The starting design is an 88-residue minibinder that lays a strand and a helix against its target, CLAVATA3 INSENSITIVE RECEPTOR KINASE 4 from rosids.

Target sequence: MASTGLLGMLSPSIGNLSHLRTMLLQNNQLSGPIPDEIGKLSELQTLDLSGNQFVGAIPSSLGSLTHLSYMRLNKNNLSEHIPRDVANLTDFSFLDLSFNNLSGPTPKILANGYSITGNNFLCTSSPSQKL

Starting binder: PPDEELTFRIDDNGNLVLYARMFLDPDDEPEDDEEFKKEFKDLLEFLREILEANGFSEKVIDRFEKEFKKEFKKNGKRFFKFKEEFKN

Structure prediction before any mutation:
């Protein structure tokens, strides 16, 4: 009988923790969507939701978190496209989106280090223009 | 710099461990006591929701809230650190 970790869904009320700078919830059994309200955590610097059972899209509201420098969402069941607003954040030291069900074109990711491996439906590139 | 932190993990014995840390910036004005109280209330409400989702009974959750508030009063306004282990 192995420990299975924290169950249930991440409540939208998480967005009320407006001064939170570090959220480490990795390796649980959290399910359901990552709530859009996570984008209210304007002081957030470190986010680790890796190794859960999150589904649905990566919230584009994460693109509002201009202080976010470390984000791991790997090893979940996240789907849809990688949001351009997230890819455009420039302060990432590390961004890990690997081992999900992400799909569609891969945007240019401005992070200093990142991983998108293990997303079988991502396109390696789709040039928006040919020169 | 001081950080606010929220961590949920499973310990080596299989117990759910909730760790929460709140810190009031030492440069804050007196209105920050109300901000700190609001943050405490919001964190407590969030933790209650998590405990409900994990099948803890209302009585266990009420005891948790009582202990959580007790720890808040013990540590004062500037720093709050709470760790609680739940056997499920």
């Amino acid at each position: 009988m192995a420990s299975t970790g924290l169950l249930g869904m991440l409540s939208p009320s998480i967005g009320n923790l407006s001064h939170l700078r570090t959220m480490l919830l990795q390796n649980n059994q959290l399910s359901g969507p990552i709530p859009d309200e996570i984008g209210k955590l304007s002081e957030l610097q470190t986010l680790d939701l890796s190794g859960n059972q999150f589904v649905g899209a990566i919230p584009s509201s994460l693109g509002s978190l201009t202080h976010l420098s470390y984000m791991r969402l790997n090893k979940n069941n996240l789907s849809e496209h990688i949001p351009r607003d997230v890819a455009n954040l420039t302060d990432f030291s590390f961004l890990d989106l690997s081992f999900n069900n992400l799909s569609g074109p891969t945007p240019k990711i401005l992070a200093n280090g990142y991983s998108i491996t293990g997303n079988n439906f991502l396109c390696t590139s789709s040039p928006s223009q040919k020169l | 710099p001081p950080d606010e932190e929220l961590t949920f993990r499973i310990d080596d014995n299989g117990n759910l461990v909730l760790y929460a840390r709140m810190f009031l910036d030492p440069d804050d004005e007196p209105e920050d006591d109300e901000e700190f109280k609001k943050e405490f209330k919001d964190l407590l409400e969030f933790l209650r929701e998590i405990l409900e989702a994990n099948g803890f009974s209302e009585k266990v959750i009420d005891r948790f809230e009582k202990e959580f508030k007790k720890e808040f009063k013990k540590n004062g306004k500037r720093f709050f650190k709470f760790k609680e282990e739940f056997k499920n």

Binder residues E4, L6 and F8 form backbone hydrogen bonds with target R21, T22 and L24, pairing strand with strand. On the binder's helix, L43, F46 and I50 cover hydrophobic target residues, while E49 and N54 add hydrogen bonds. All structures and binding effects here are computed, not measured, and may be mistaken. Each variant is built on the best design so far, called the template.

Could E5K/I10M/G14R cost the binder some of its grip on the target? Yes, the predicted grip loosens. In the template, binder E5 rests on target T22 and binder I10 on target G5, while position 14 has no steady partner. The variant cannot be placed reliably, so the cause is unclear.

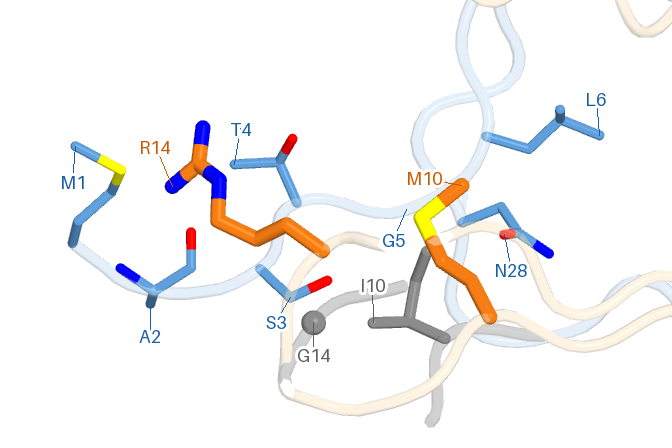
I10M and G14R are laid onto the template's pose near target G5, L6 and N28, with old side chains gray, new ones orange and target residues blue. Here and below, any dashes link polar atoms that lie close in one sampled model; some don't hold up in repeat predictions, and the text doesn't count them.

Is E5Y/L6V/F46Q neutral as far as binding goes? No, it is predicted to be detrimental, and its docking is uncertain. Binder F46 covers target L10, I14 and L17, a greasy patch that polar glutamine probably suits poorly, though the two strand changes may also matter.

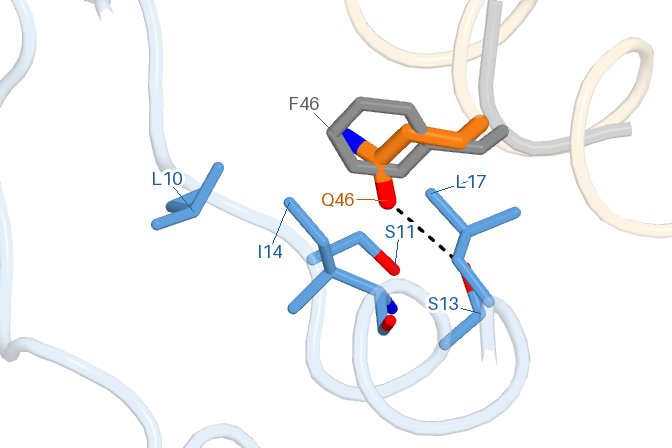
F46Q is shown with target L10, I14 and L17.

If L6I/L16F/N54E went into the binder, would the complex be more or less stable? Less stable, by prediction. Binder L16 and N54 both touch target L6, and the asparagine also bonds to the backbone of target L7. No dependable structure emerges to show which change is responsible.

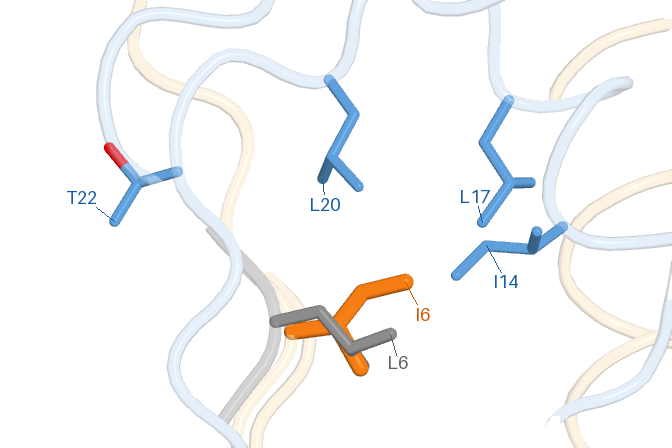
L6I is shown with target I14, L17, L20 and T22.

Could F8Y/L16I/F46V weaken the binder's hold? Yes, the modelled hold slackens, leaving no clear binding position. All three original side chains meet target leucines. An added hydroxyl at binder position 8 or a lost ring at 46 could disturb that packing.

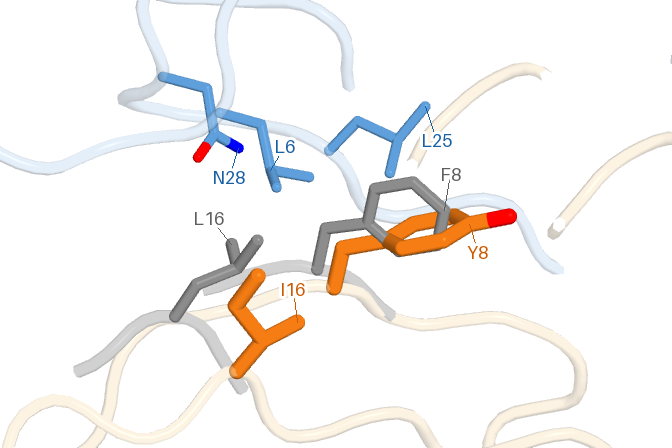
F8Y and L16I appear with target L6, L25 and N28.

Is F8I alone a neutral change? No, it is predicted to help, and it enters the template. Isoleucine keeps the packing against target L6 and L25 and the backbone bonds to target L24 and N28. The smaller side chain may fit more comfortably, but the unchanged contacts do not explain the gain.

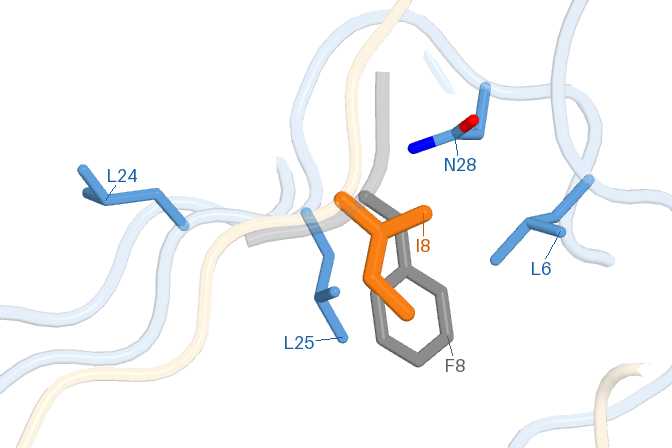
F8I appears with target L6, L24, L25 and N28.

Would E49D/N54K make the complex more or less stable? Far less stable, as computed, with no trustworthy pose. Binder E49 hydrogen-bonds to target S11 and S13, which the shorter aspartate may struggle to reach. Lysine also replaces the amide that bonds to target L7.

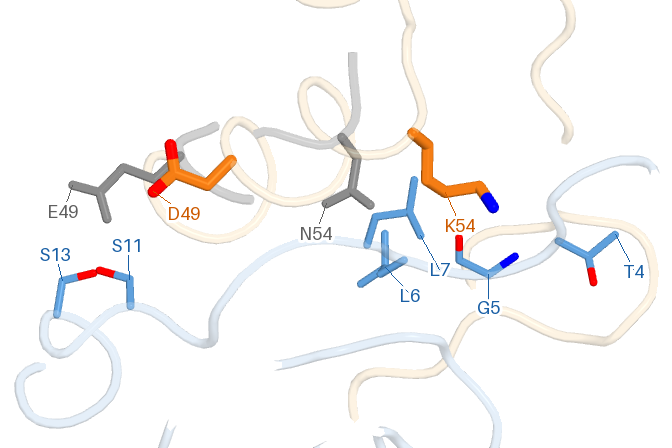
E49D and N54K are laid onto the template's pose near target L7, S11 and S13.

Could E49R/N54D cost the binder some grip? Yes, the predicted grip loosens sharply, and the placement is again uncertain. The same two hydrogen-bonding positions change. Arginine's side chain donates hydrogen bonds where glutamate's accepts them, and aspartate lacks asparagine's donor, so either could be at fault.

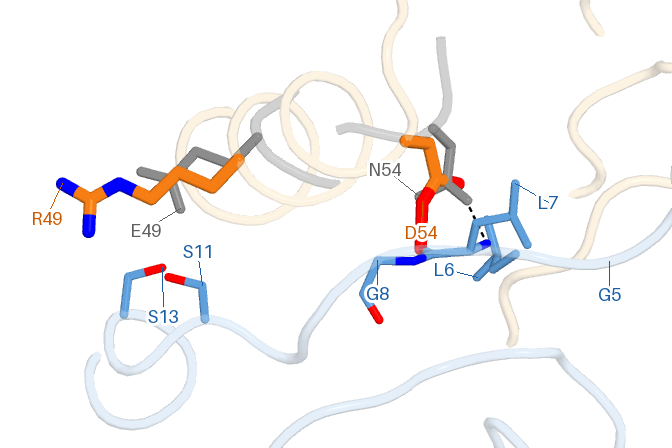
N54D and E49R are shown with target L6, L7, S11 and S13.

Is E5T/I8M/E39I neutral for binding? No, it is computed to be beneficial and becomes the template. Binder T5 still touches target T22, binder M8 target L6 and L25, and binder I39 target H19, though binder F46 leaves target S11. Threonine's liking for strands or isoleucine's nonpolar surface may help, but neither is tested alone.

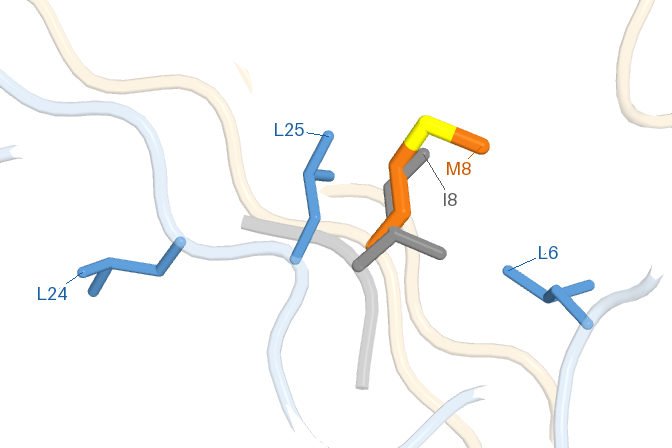
I8M is shown with target L6, L24 and L25.

With I39F/E49F, would the complex gain or lose stability? It is expected to lose some. Binder F39 extends its reach from target H19 to L17 and L20, but binder F49 gives up the hydrogen bond to target S11 and only grazes the surface. The lost polar contact may outweigh the added packing.

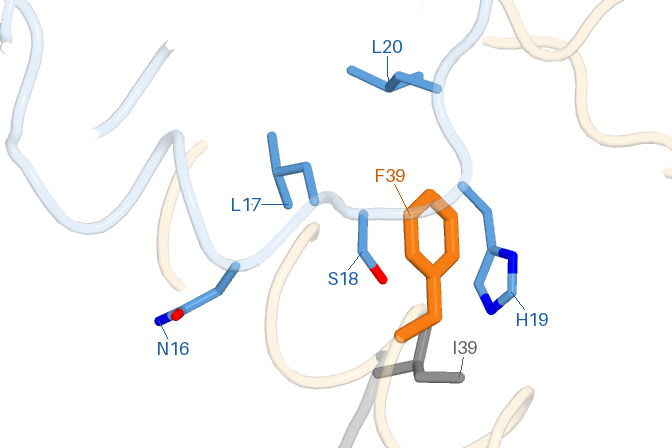
I39F appears with target L17, H19 and L20.

Could N54K by itself loosen the grip? Yes, the predicted loss is large, and no convincing complex results. This template appears to depend on the asparagine, which nestles against target L6 and L7 and bonds to the latter's backbone.

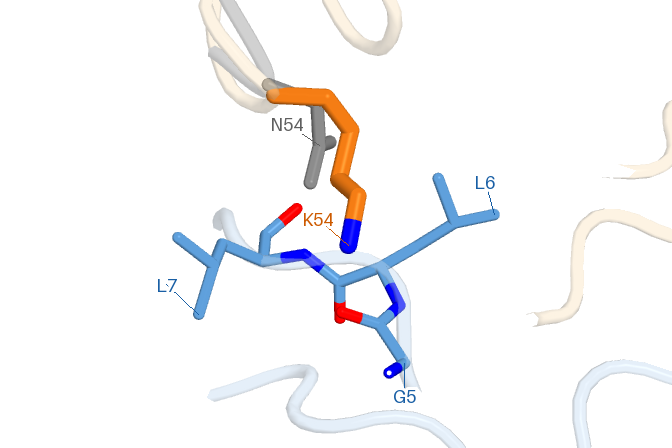
N54K is laid onto the template's pose beside target G5, L6 and L7.

Is M8I/K83E a neutral pair of changes? No, predicted binding improves, and both are carried forward. Binder I8 keeps methionine's partners, and position 83 has no lasting target contact before or after. Binder E4 and F46 even lose their packing on target H19 and L10, respectively, so the contacts leave the gain unexplained.

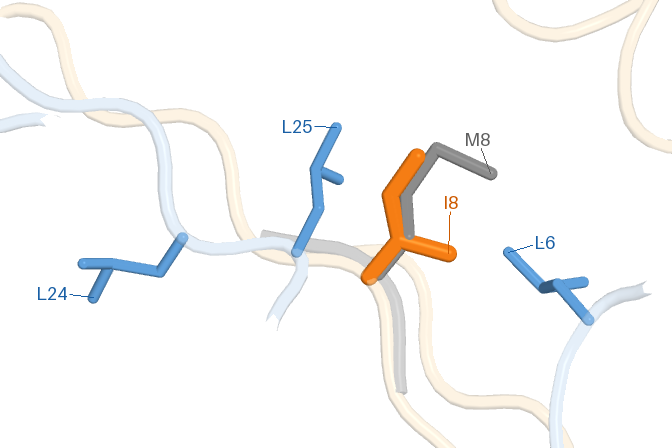
M8I appears with target L6, L24 and L25.

If I50F/N88L went in, would the complex be more or less stable? Less stable, in the model. Binder F50 reaches target L30 as well as L6, while binder L88 makes only glancing contact. Binder I8 slips off target L6, and binder E4 and D28 lose their packing and salt bridge, respectively, with target R21. The larger ring may be nudging the interface out of place.

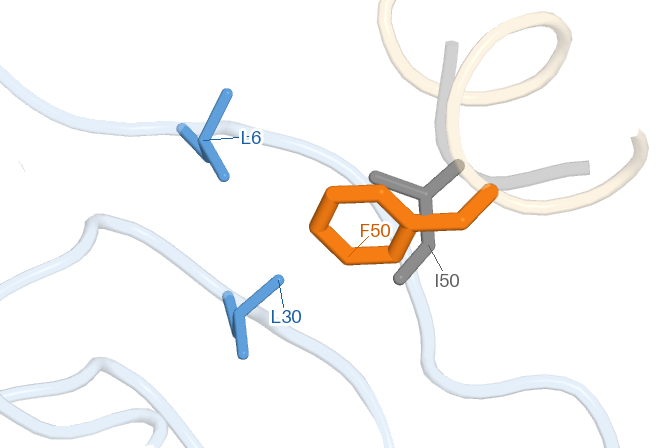
I50F is shown with target L6 and L30.

Could T7F/M22Q cost the binder some hold? Yes, the computed hold weakens. Both positions keep their partners, but binder I8 loses its backbone bond to target L24, and binder L16 and F86 leave target L6 and G5. Binder I10 now touches target L6, which may not make up for frayed strand pairing.

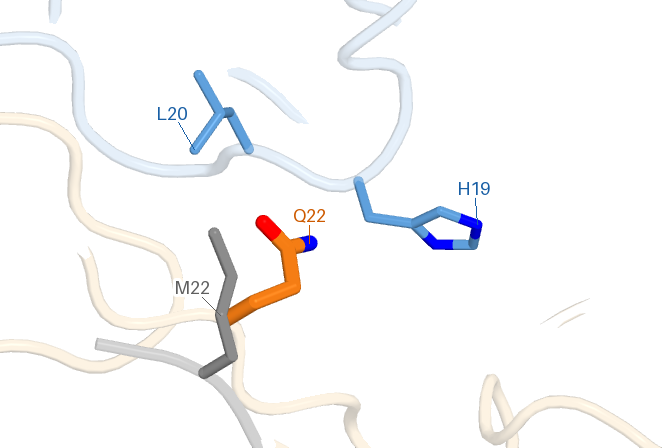
M22Q is shown with target H19 and L20.

Is F23N/N54K/F86L neutral? No, it is predicted to be very harmful, with no reliable docking. Binder F23 has no steady partner in the template, and binder F86 lies on target G5. N54K is a plausible suspect given its earlier result alone, but the others may contribute.

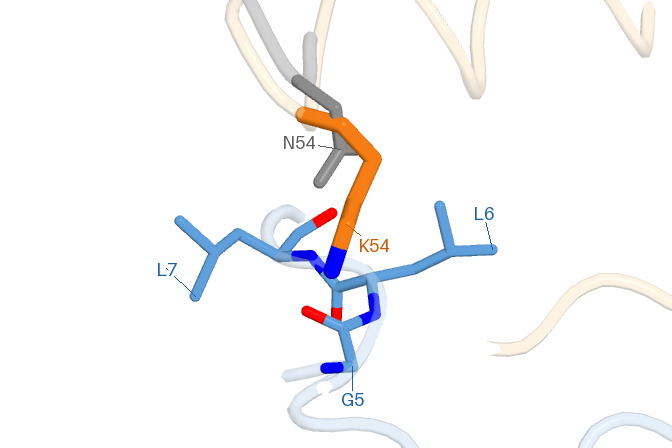
N54K is overlaid on the template's pose near target G5, L6 and L7.

Would E4R/N54K leave the complex more or less stable? More stable, by prediction, and this becomes the template. Binder R4 keeps the strand pairing and adds a salt bridge to target E43 and a hydrogen bond to the backbone of target H19, despite the like charge of target R21 nearby. Binder K54 leaves target L6 and L7 and bonds to the backbone of target N28.

Binder F46 and A53 gain packing on target L10 and G8, while binder I8, I10 and L16 lose theirs around target G5 and L6. The arginine's new bonds may support an arrangement that accommodates lysine, although E4R is not tested alone.

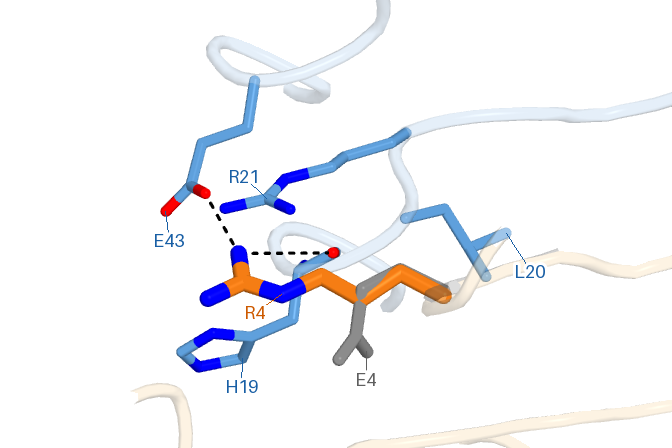
E4R appears with target H19, L20, R21 and E43.

Could P2M cost the binder some grip? No, the predicted grip stays about as before, and the template keeps proline. Either residue merely brushes target T22 from a loop, so little seems to be at stake.

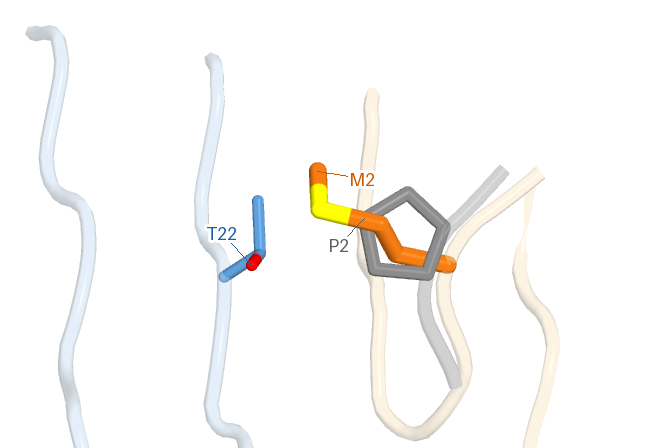
P2M appears with target T22.

Is P2M/R4Q/V60A neutral for binding? No, it is computed to be strongly detrimental. Binder Q4 keeps the strand pairing but loses arginine's bonds to target E43 and H19. Binder M2 reaches target H19, yet binder L6, M22 and F23 lose packing around target H19 and L20. V60A lies outside the interface and could act through the fold.

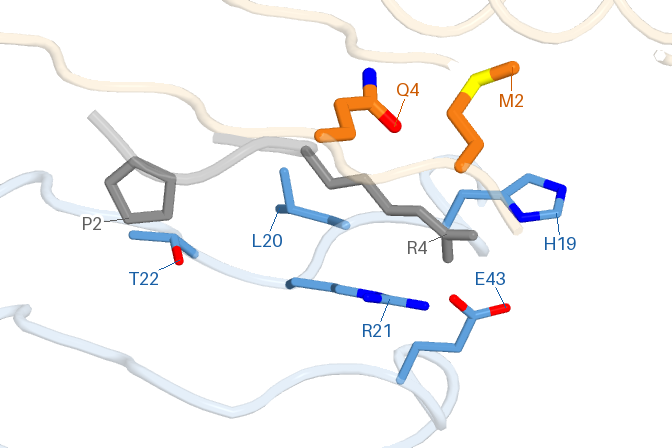
R4Q and P2M are shown with target H19, R21, T22 and E43.

With R4D/F46V, would the complex be more or less stable? Far less stable, as modelled. Aspartate cannot form a salt bridge with target E43, and valine retains target I14 but loses L10 and L17. Binder D3 takes over from D28 in pairing with target R21, which apparently does not compensate.

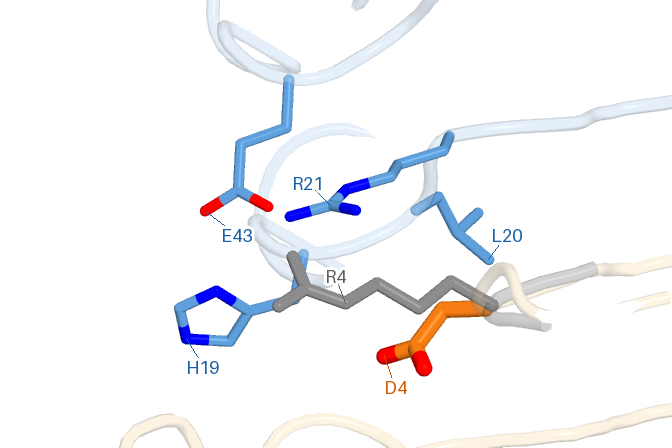
R4D is shown with target H19, L20, R21 and E43.

Could R4Q/E45V loosen the binder's hold? Yes, the expected hold is weaker. Binder V45 only skims target S13, and binder K54 gains a hydrogen bond to target N28. Glutamine packs against target H19, L20 and R21 but again lacks arginine's salt bridge and extra hydrogen bond, the likeliest cause.

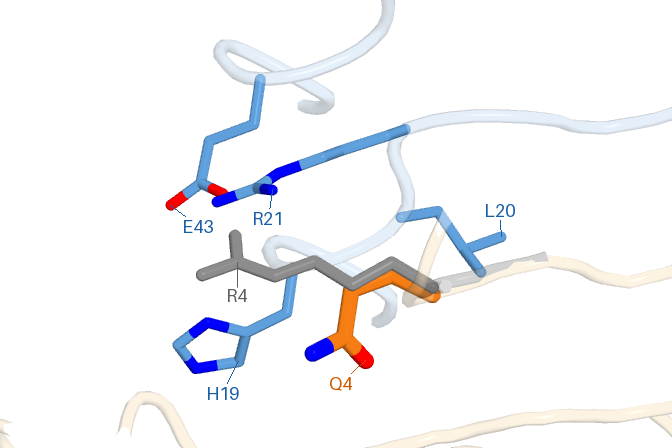
R4Q appears with target H19, L20, R21 and E43.

The best design overall carries E4R/E5T/F8I/E39I/N54K/K83E and is predicted to bind far better than the start, through a confidently modelled interface.

Final binder: PPDRTLTIRIDDNGNLVLYARMFLDPDDEPEDDEEFKKIFKDLLEFLREILEAKGFSEKVIDRFEKEFKKEFKKNGKRFFKFEEEFKN

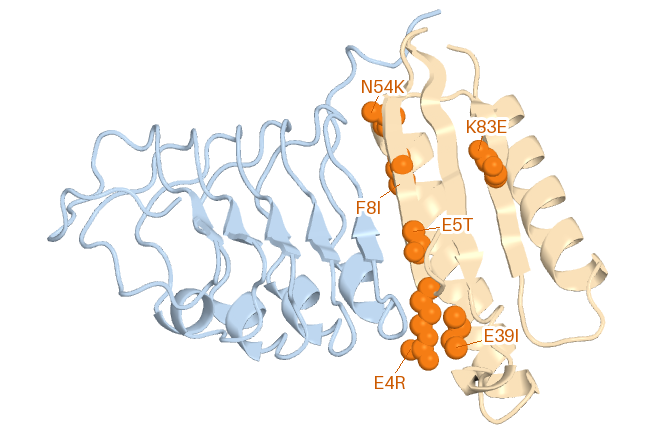
The final complex shows the target in pale blue and the binder in pale orange, with side chains that differ from the start as orange spheres.

What does this target want from a binder? The predictions favor a strand whose positions 4, 6 and 8 pair with the backbone of target R21, T22 and L24. They prefer isoleucine to phenylalanine at binder position 8, against target L25, and appear to favor a long, positive side chain at 4 that reaches target E43. Binder D28 supplies an opposite charge for target R21.

On the binder's helix, the favored design has isoleucine at 39 against target H19, a large hydrophobic ring at 46 over target L10, I14 and L17, and glutamate at 49 for target S11 and S13. Lysine at 54 is favored only in a design that also has R4, and without that partner asparagine is the safer choice. The predictions argue against replacing binder R4, F46 or E49, or adding bulky rings at 7, 39 or 50, though each of these warnings rests on variants with several changes.